An asparagine in a loop of bacterial glycerate dehydrogenase lay at the center of the site addressed by a 121-residue nanobody. All structures and binding outcomes reported here were computed, and none was tested experimentally.

Target sequence: MVSFEELLASSDIISIHSPLNDKTKNLITMREMKLMKSSAVIVNLGSGGIVNERDLATAVDEGIIAGAAVVVFEKEPLPSDHPYLVMNYPERILLTPHVGWASIQARSRLAGMIVENIKSIL

Starting nanobody sequence: QVQLVESGGGLVQAGGSLRLSCAASGFTFSILRMAWYRQAPGKEREWVAAIITGSGTTRYADSVKGRFTISRDNAKNTVYLQMNSLKPEDTAVYYCNVMELDPDYISHFYWGQGTQVTVSA

Backbone model:
């Protein structure tokens, strides 16, 4: 059992699988990303809005964390000025498809494949 | 097949100018972004400039703002980097980068082979 802050600081990969609700909205913002290793990556398989999108784009661009993969967005279609689309280093955030993965096992397997792809790019 | 053909690199004295070009072809989906990056010996690759194809919005790294201009032609698939007032610190291999976004928001990134720019004192 580790605190949330201890989990953030010690992890190489943080994978999010939870739904959006009052407890998970903006669970990961710039504050949380600054606690993470600069080599760490975030994989959001849960819902748009759990990871603050503007903060994620900024953190990755500034090298606060190494990268991310996201399969979910707060809103679609993405506006042309969306933070992910106007980043300096957009290749550090992999935008992946709308996955209709129903099972925890399928989503976990996809997260592992996505993380390996991010590491091969970085 | 996706192809990126870079040209325009070379040797130039400080204060001089070069124009890089990158012709991109073979994409299945819309090109969202075209950009230039550079990598000096012993350093990490860094972003230099980008253009968003839909809006035409341009952005520049602070180190080149006011000296470099990114643009693209009417064909939409050729990007240029006009480099003026060159400094020895601009010496690097310059890479063209293209972001393709399919309708399902799968992002694909393509890199050119690089073109050497050398700025002598």
């Amino acid at each position: 059992m580790v605190s949330f802050e201890e989990l953030l600081a010690s992890s190489d990969i943080i994978s999010i699988h939870s739904p959006l609700n009052d407890k998970t909205k903006n669970l990961i913002t710039m504050r949380e990303m600054k606690l993470m290793k600069s080599s760490a990556v975030i994989v959001n398989l849960g819902s748009g809005g759990i990871v603050n999108e503007r903060d994620l784009a900024t953190a990755v661009d500034e090298g606060i964390i190494a990268g991310a993969a996201v399969v979910v967005f707060e809103k679609e279609p993405l506006p042309s000025d969306h933070p992910y689309l106007v980043m300096n280093y957009p290749e550090r955030i992999l935008l992946t498809p709308h996955v209709g993965w129903a099972s925890i096992q399928a989503r976990s397997r996809l997260a592992g494949m996505i993380v390996e792809n991010i590491k091969s790019i970085l | 097949q996706v192809q990126l053909v870079e040209s325009g690199g070379g040797l130039v004295q400080a204060g001089g100018s070069l124009r890089l070009s990158c012709a991109a072809s073979g994409f299945t989906f819309s090109i969202l972004r075209m950009a230039w990056y550079r990598q000096a010996p012993g350093k990490e690759r860094e972003w230099v400039a980008a253009i968003i194809t839909g809006s035409g919005t341009t952005r520049y790294a602070d180190s080149v703002k006011g000296r470099f201009t990114i643009s693209r032609d009417n064909a939409k698939n050729t990007v240029y980097l006009q480099m003026n007032s060159l400094k020895p610190e601009d010496t690097a291999v310059y890479y063209c980068n293209v972001m393709e976004l399919d309708p399902d928001y799968i992002s694909h990134f393509y890199w050119g082979q690089g073109t050497q720019v050398t700025v002598s004192a």

Residues are numbered sequentially along each chain, not by an antibody scheme. At the start, the nanobody's R33, Y37, W47 and R59 surrounded that asparagine, N88, while CDR3 reached the target's strand at L95 and loop at F73–L78. Each trial altered the best design so far, termed the template, and was compared with it.

Trial 1 introduced R33S in CDR1, where the arginine had hydrogen-bonded to the backbone of target N88 and rested against P90. Carrying R33S, the modeled complex appeared less stable than the template. No reliable binding orientation emerged, possibly because serine is too short to reach that backbone.

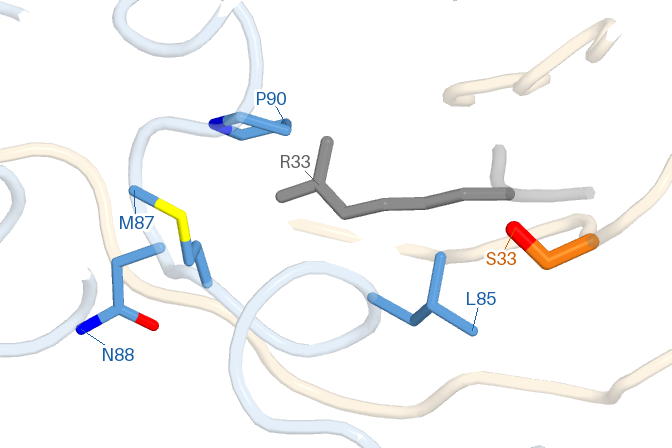
R33S near target L85, M87, N88 and P90, with the old side chain gray, the new one orange and target residues blue. Each close-up shows one of several predicted models, with close polar atoms joined by dashes; the text goes by what most predictions agree on, which may be fewer bonds.

Trial 2 made the substitution L32F at a CDR1 leucine that lay against target L85. L32F was predicted to improve binding greatly and became the template. Phenylalanine kept the same partner, although nanobody Y105 lost contact with target E76. The larger, flat ring may have covered the hydrophobic L85 more fully.

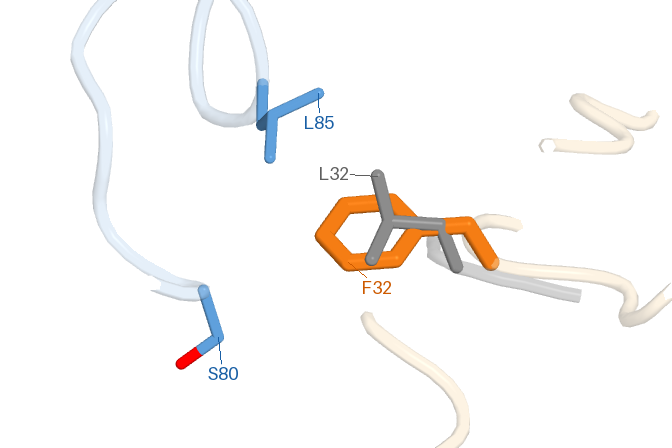
L32F with target S80 and L85.

Trial 3 examined D104Y in CDR3, where the aspartate touched target H98. The prediction was essentially unchanged binding, and the template was retained. Tyrosine found no lasting partner, suggesting that the H98 contact contributed little.

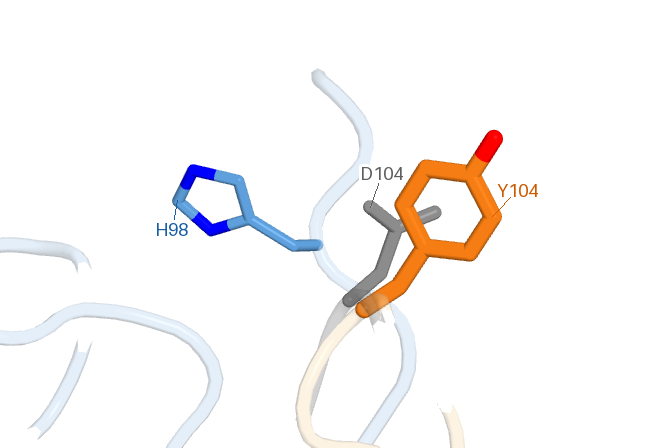
D104Y with target H98.

Trial 4 combined T57S, at a CDR2 position without steady target contact, and S107N, at a CDR3 serine that now only grazed target I93 and L95. The pair represented a predicted gain for binding, and both were carried forward. S57 stayed off the target and D104 left H98, while N107 lay against L95 and hydrogen-bonded to the I93 and L95 backbone. An amide suits the exposed polar groups of a strand and plausibly explained the gain, but neither substitution was tested alone.

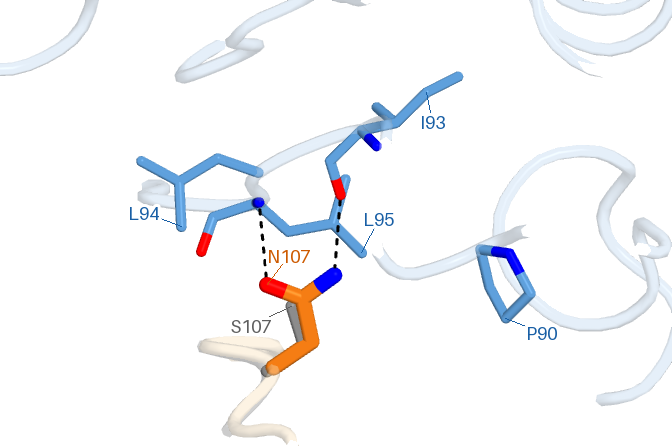
S107N with target P90, I93, L94 and L95.

Trial 5 paired Y105R with N107I. Y105 had contacted target P77 and L78 and hydrogen-bonded to the L78 backbone, while N107 held the strand. With both substitutions, the modeled complex appeared far less stable than the template. The nanobody shifted, R105 moved to target H98, and nanobody W111 lost target E91. I107 touched L95 and P97 but bonded to L95 only through its main chain. Weakening two neighboring anchors was the likely cause.

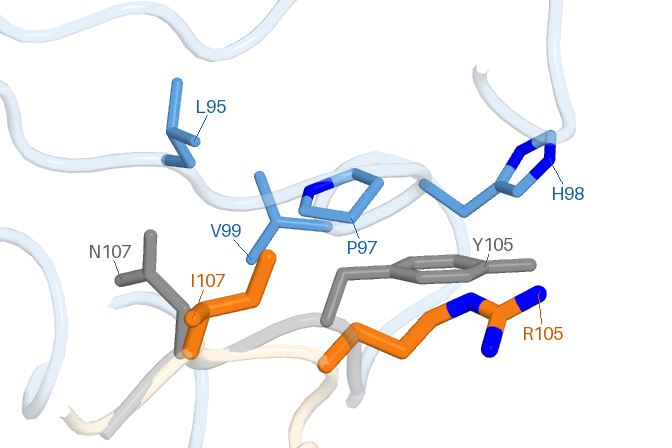
Y105R and N107I with target L95, P97, H98 and V99, the old binder superimposed on the new pose.

Trial 6 tested N107Y alone, replacing the amide bonded to the target's I93 and L95 backbone. N107Y was predicted to weaken binding sharply. Tyrosine contacted target L85, P90 and L95 but formed no hydrogen bonds with the strand, so added nonpolar contact apparently did not compensate for their loss.

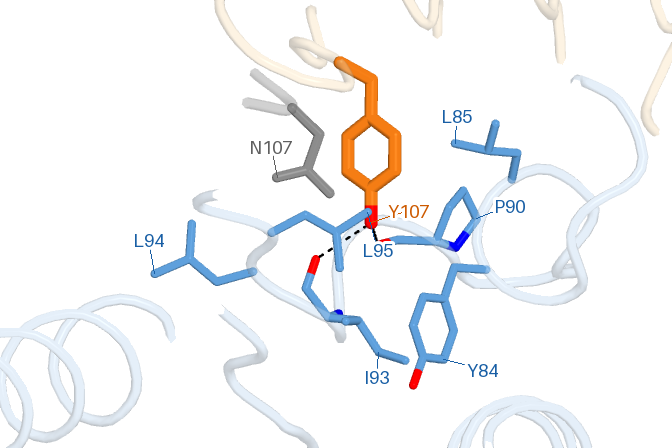
N107Y with target Y84, L85, P90, I93, L94 and L95.

Trial 7 combined F32S and Y105R, replacing the rings that met target L85 and the P77–L78 segment, respectively. The computed result was a large reduction in binding. The variant could not be placed on the target with confidence. Both substitutions put polar side chains against nonpolar surfaces, and their effects could not be separated.

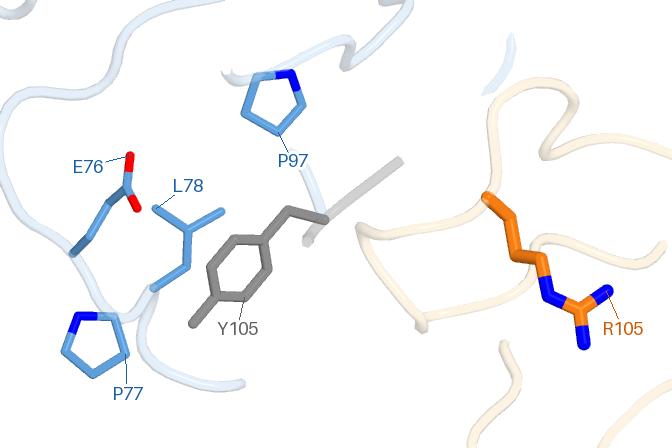
Y105R with target E76, P77, L78 and P97, the variant superimposed on the earlier design's pose.

Trial 8 introduced N107V at the asparagine bonded to the target strand. This amounted to a major predicted loss for binding. Valine touched only L95, and as the nanobody shifted, its L101 lost target L85 and its Y105 lost target L78. Valine's side chain cannot form hydrogen bonds, and releasing the strand may have loosened the rest of CDR3.

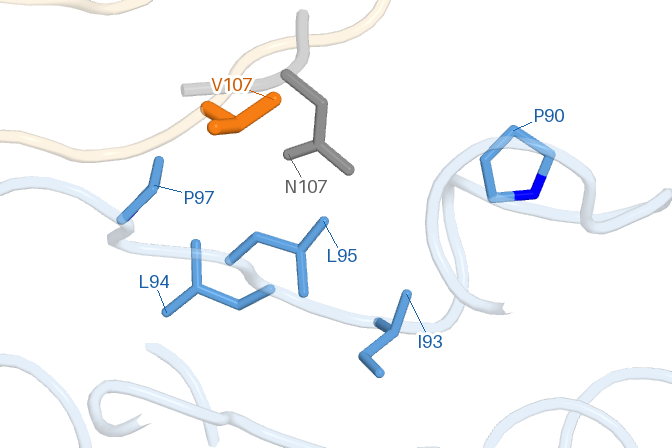
N107V with target P90, I93, L94, L95 and P97.

Trial 9 placed R33Y at the arginine that engaged target N88 and P90. Carrying R33Y, the complex was computed to be much less stable than the template. Its arrangement was uncertain. Together with R33S, this suggested that neither a small nor a bulky hydroxyl-bearing residue could replace arginine's long, flexible hydrogen-bond donor.

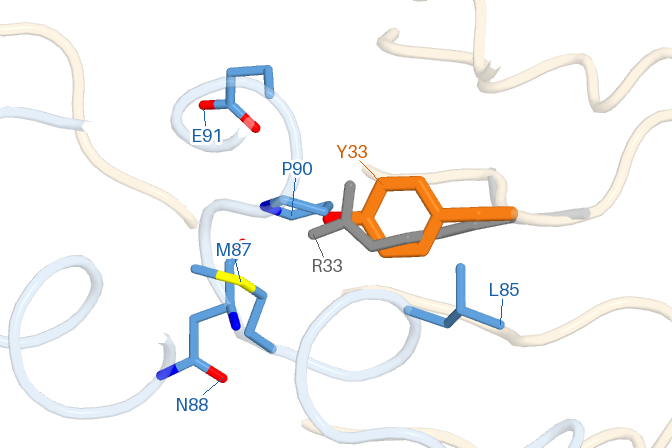
R33Y with target L85, M87, N88, P90 and E91, the variant overlaid on the earlier design's pose.

Trial 10 joined R33I, at the same contact with N88 and P90, to I52T, at a CDR2 residue that brushed target L85. The pair was predicted to weaken binding severely. Modeling gave no dependable complex. Isoleucine's side chain cannot bond to the N88 backbone, consistent with the other position 33 results, although I52T may have contributed.

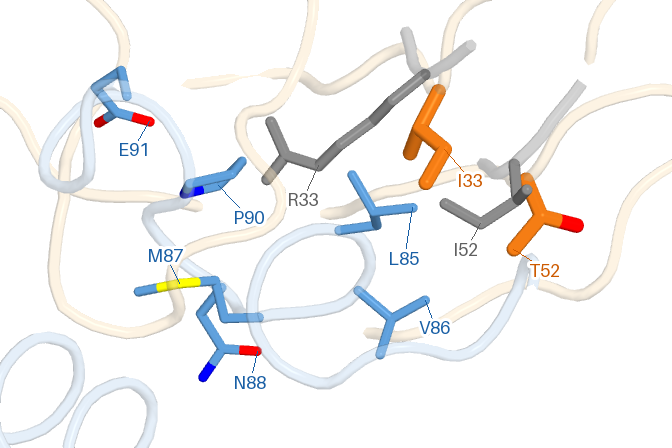
R33I and I52T with target L85, V86, M87, N88, P90 and E91, the variant overlaid on the earlier design's pose.

Trial 11 combined T53I in CDR2 and D102T in CDR3, at positions that made no persistent contact with the target. The prediction was enhanced binding, and both substitutions entered the template. Neither new residue engaged the target, so the contacts did not explain the gain. An effect on loop conformation was possible.

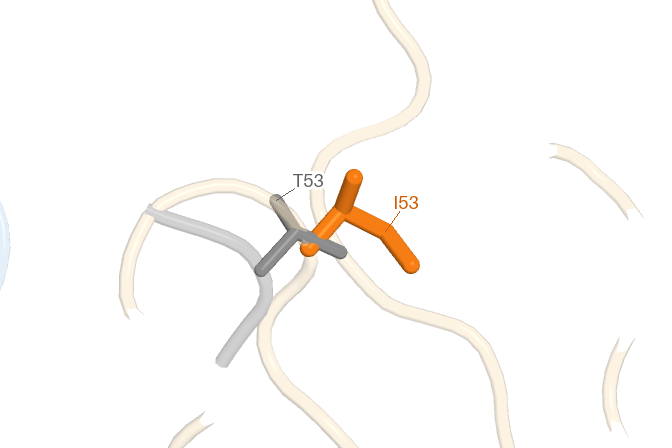
T53I, with no target residue close enough to be drawn.

Trial 12 applied F32L and N107S, restoring the starting residues opposite target L85 and the I93–L95 strand. The reversal was a large predicted loss for binding. L32 no longer held L85, and S107 bonded to L95 but not I93. The nanobody shifted, and its R33 and Y37 exchanged their bonds to the N88 backbone for bonds to the L85 and M87 backbone, respectively. F32 and N107 may therefore have jointly kept the interface in register.

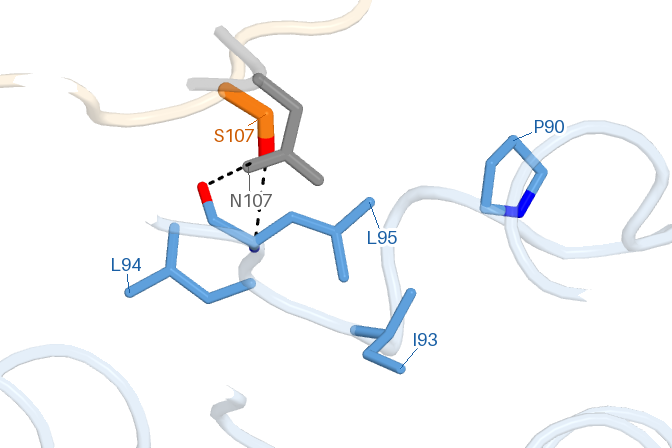
N107S with target P90, I93, L94 and L95.

Trial 13 paired I52V, at the light contact with target L85, and N107Y, at the strand-binding asparagine. With this pair, the modeled complex appeared less stable than the template. The nanobody adopted a different orientation, with V52 against target S80 and Y107 against L78, L95 and P97. Y107 kept a main-chain bond to L95, but the missing amide bonds again offered a likely explanation.

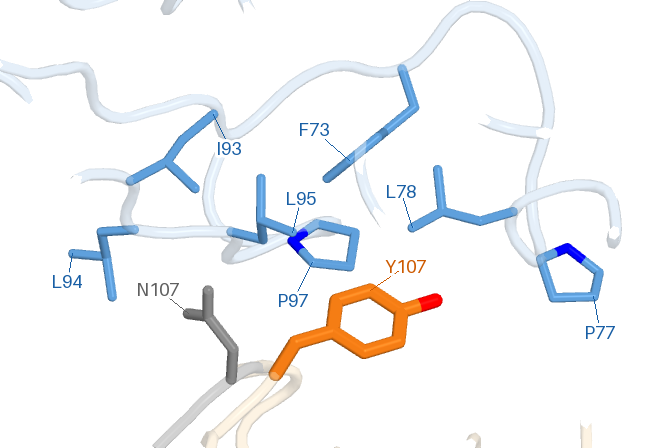
N107Y with target F73, P77, L78, I93, L94, L95 and P97.

Trial 14 combined R33K and N107D, altering the residues bonded to the target backbone at N88 and at I93 and L95. These substitutions were predicted to weaken binding greatly. No well-defined complex was obtained. Lysine retains the charge but lacks the broad guanidinium group, and aspartate has a similar shape to asparagine but cannot donate side-chain hydrogen bonds. Either difference could have been responsible.

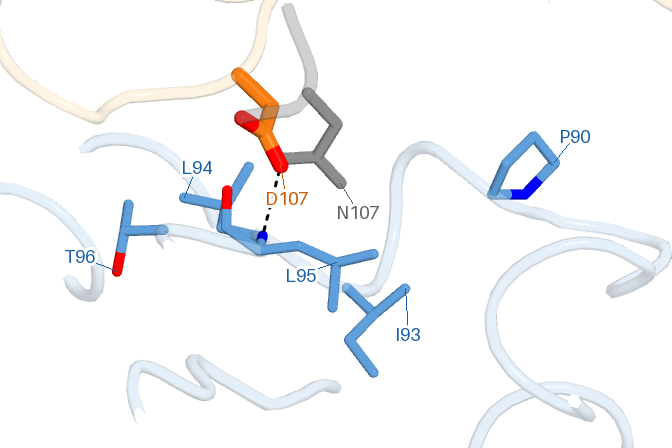
N107D with target P90, I93, L94, L95 and T96.

Trial 15 tested N107I alone at the contact with target I93 and L95. The computed result was strongly reduced binding. The nanobody's position remained unresolved. As with valine, a branched hydrocarbon probably left the strand's polar backbone without a side-chain partner.

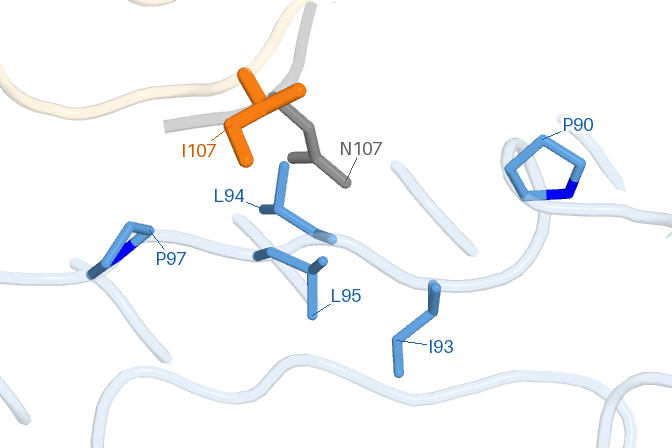
N107I with target P90, I93, L94, L95 and P97.

The best design was that of trial 11, carrying L32F, T53I, T57S, D102T and S107N. Its interface was modeled with confidence, and its predicted binding was far better than that of the starting nanobody.

Final nanobody sequence: QVQLVESGGGLVQAGGSLRLSCAASGFTFSIFRMAWYRQAPGKEREWVAAIIIGSGSTRYADSVKGRFTISRDNAKNTVYLQMNSLKPEDTAVYYCNVMELTPDYINHFYWGQGTQVTVSA

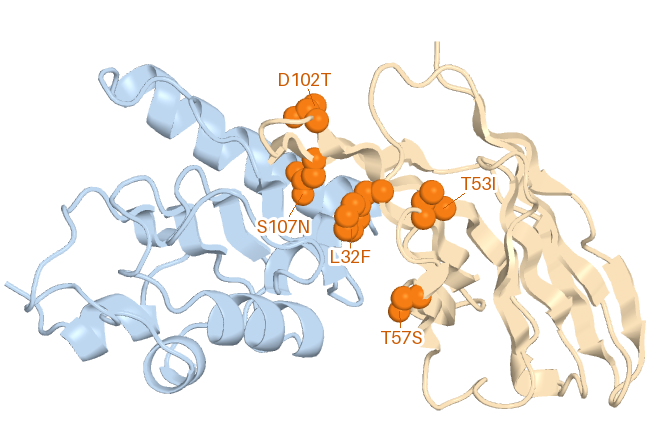
The final complex, with the target pale blue, the nanobody pale orange and side chains differing from the start shown as orange spheres.

Overall, the predictions favored hydrogen bonds to the target's backbone, flanked by nonpolar packing. On the nanobody, they favored arginine at position 33 for the N88 backbone, asparagine at 107 for the I93–L95 strand, and phenylalanine at 32 to cover L85, alongside M99 and L101. Y105 supplied a ring and a hydrogen bond to the loop around L78, although it was never varied alone. Nanobody Y37, W47, R59, F109 and W111 engaged the target's V86–E91 stretch and were not varied. Position 104 tolerated tyrosine, while changes at 53, 57 and 102 accompanied gains without touching the target. The predictions argued against serine or tyrosine at 33 and against aliphatic or aromatic residues at 107, and, on the evidence of paired substitutions only, against lysine or isoleucine at 33, aspartate at 107, and replacing the rings at 32 and 105 with polar side chains.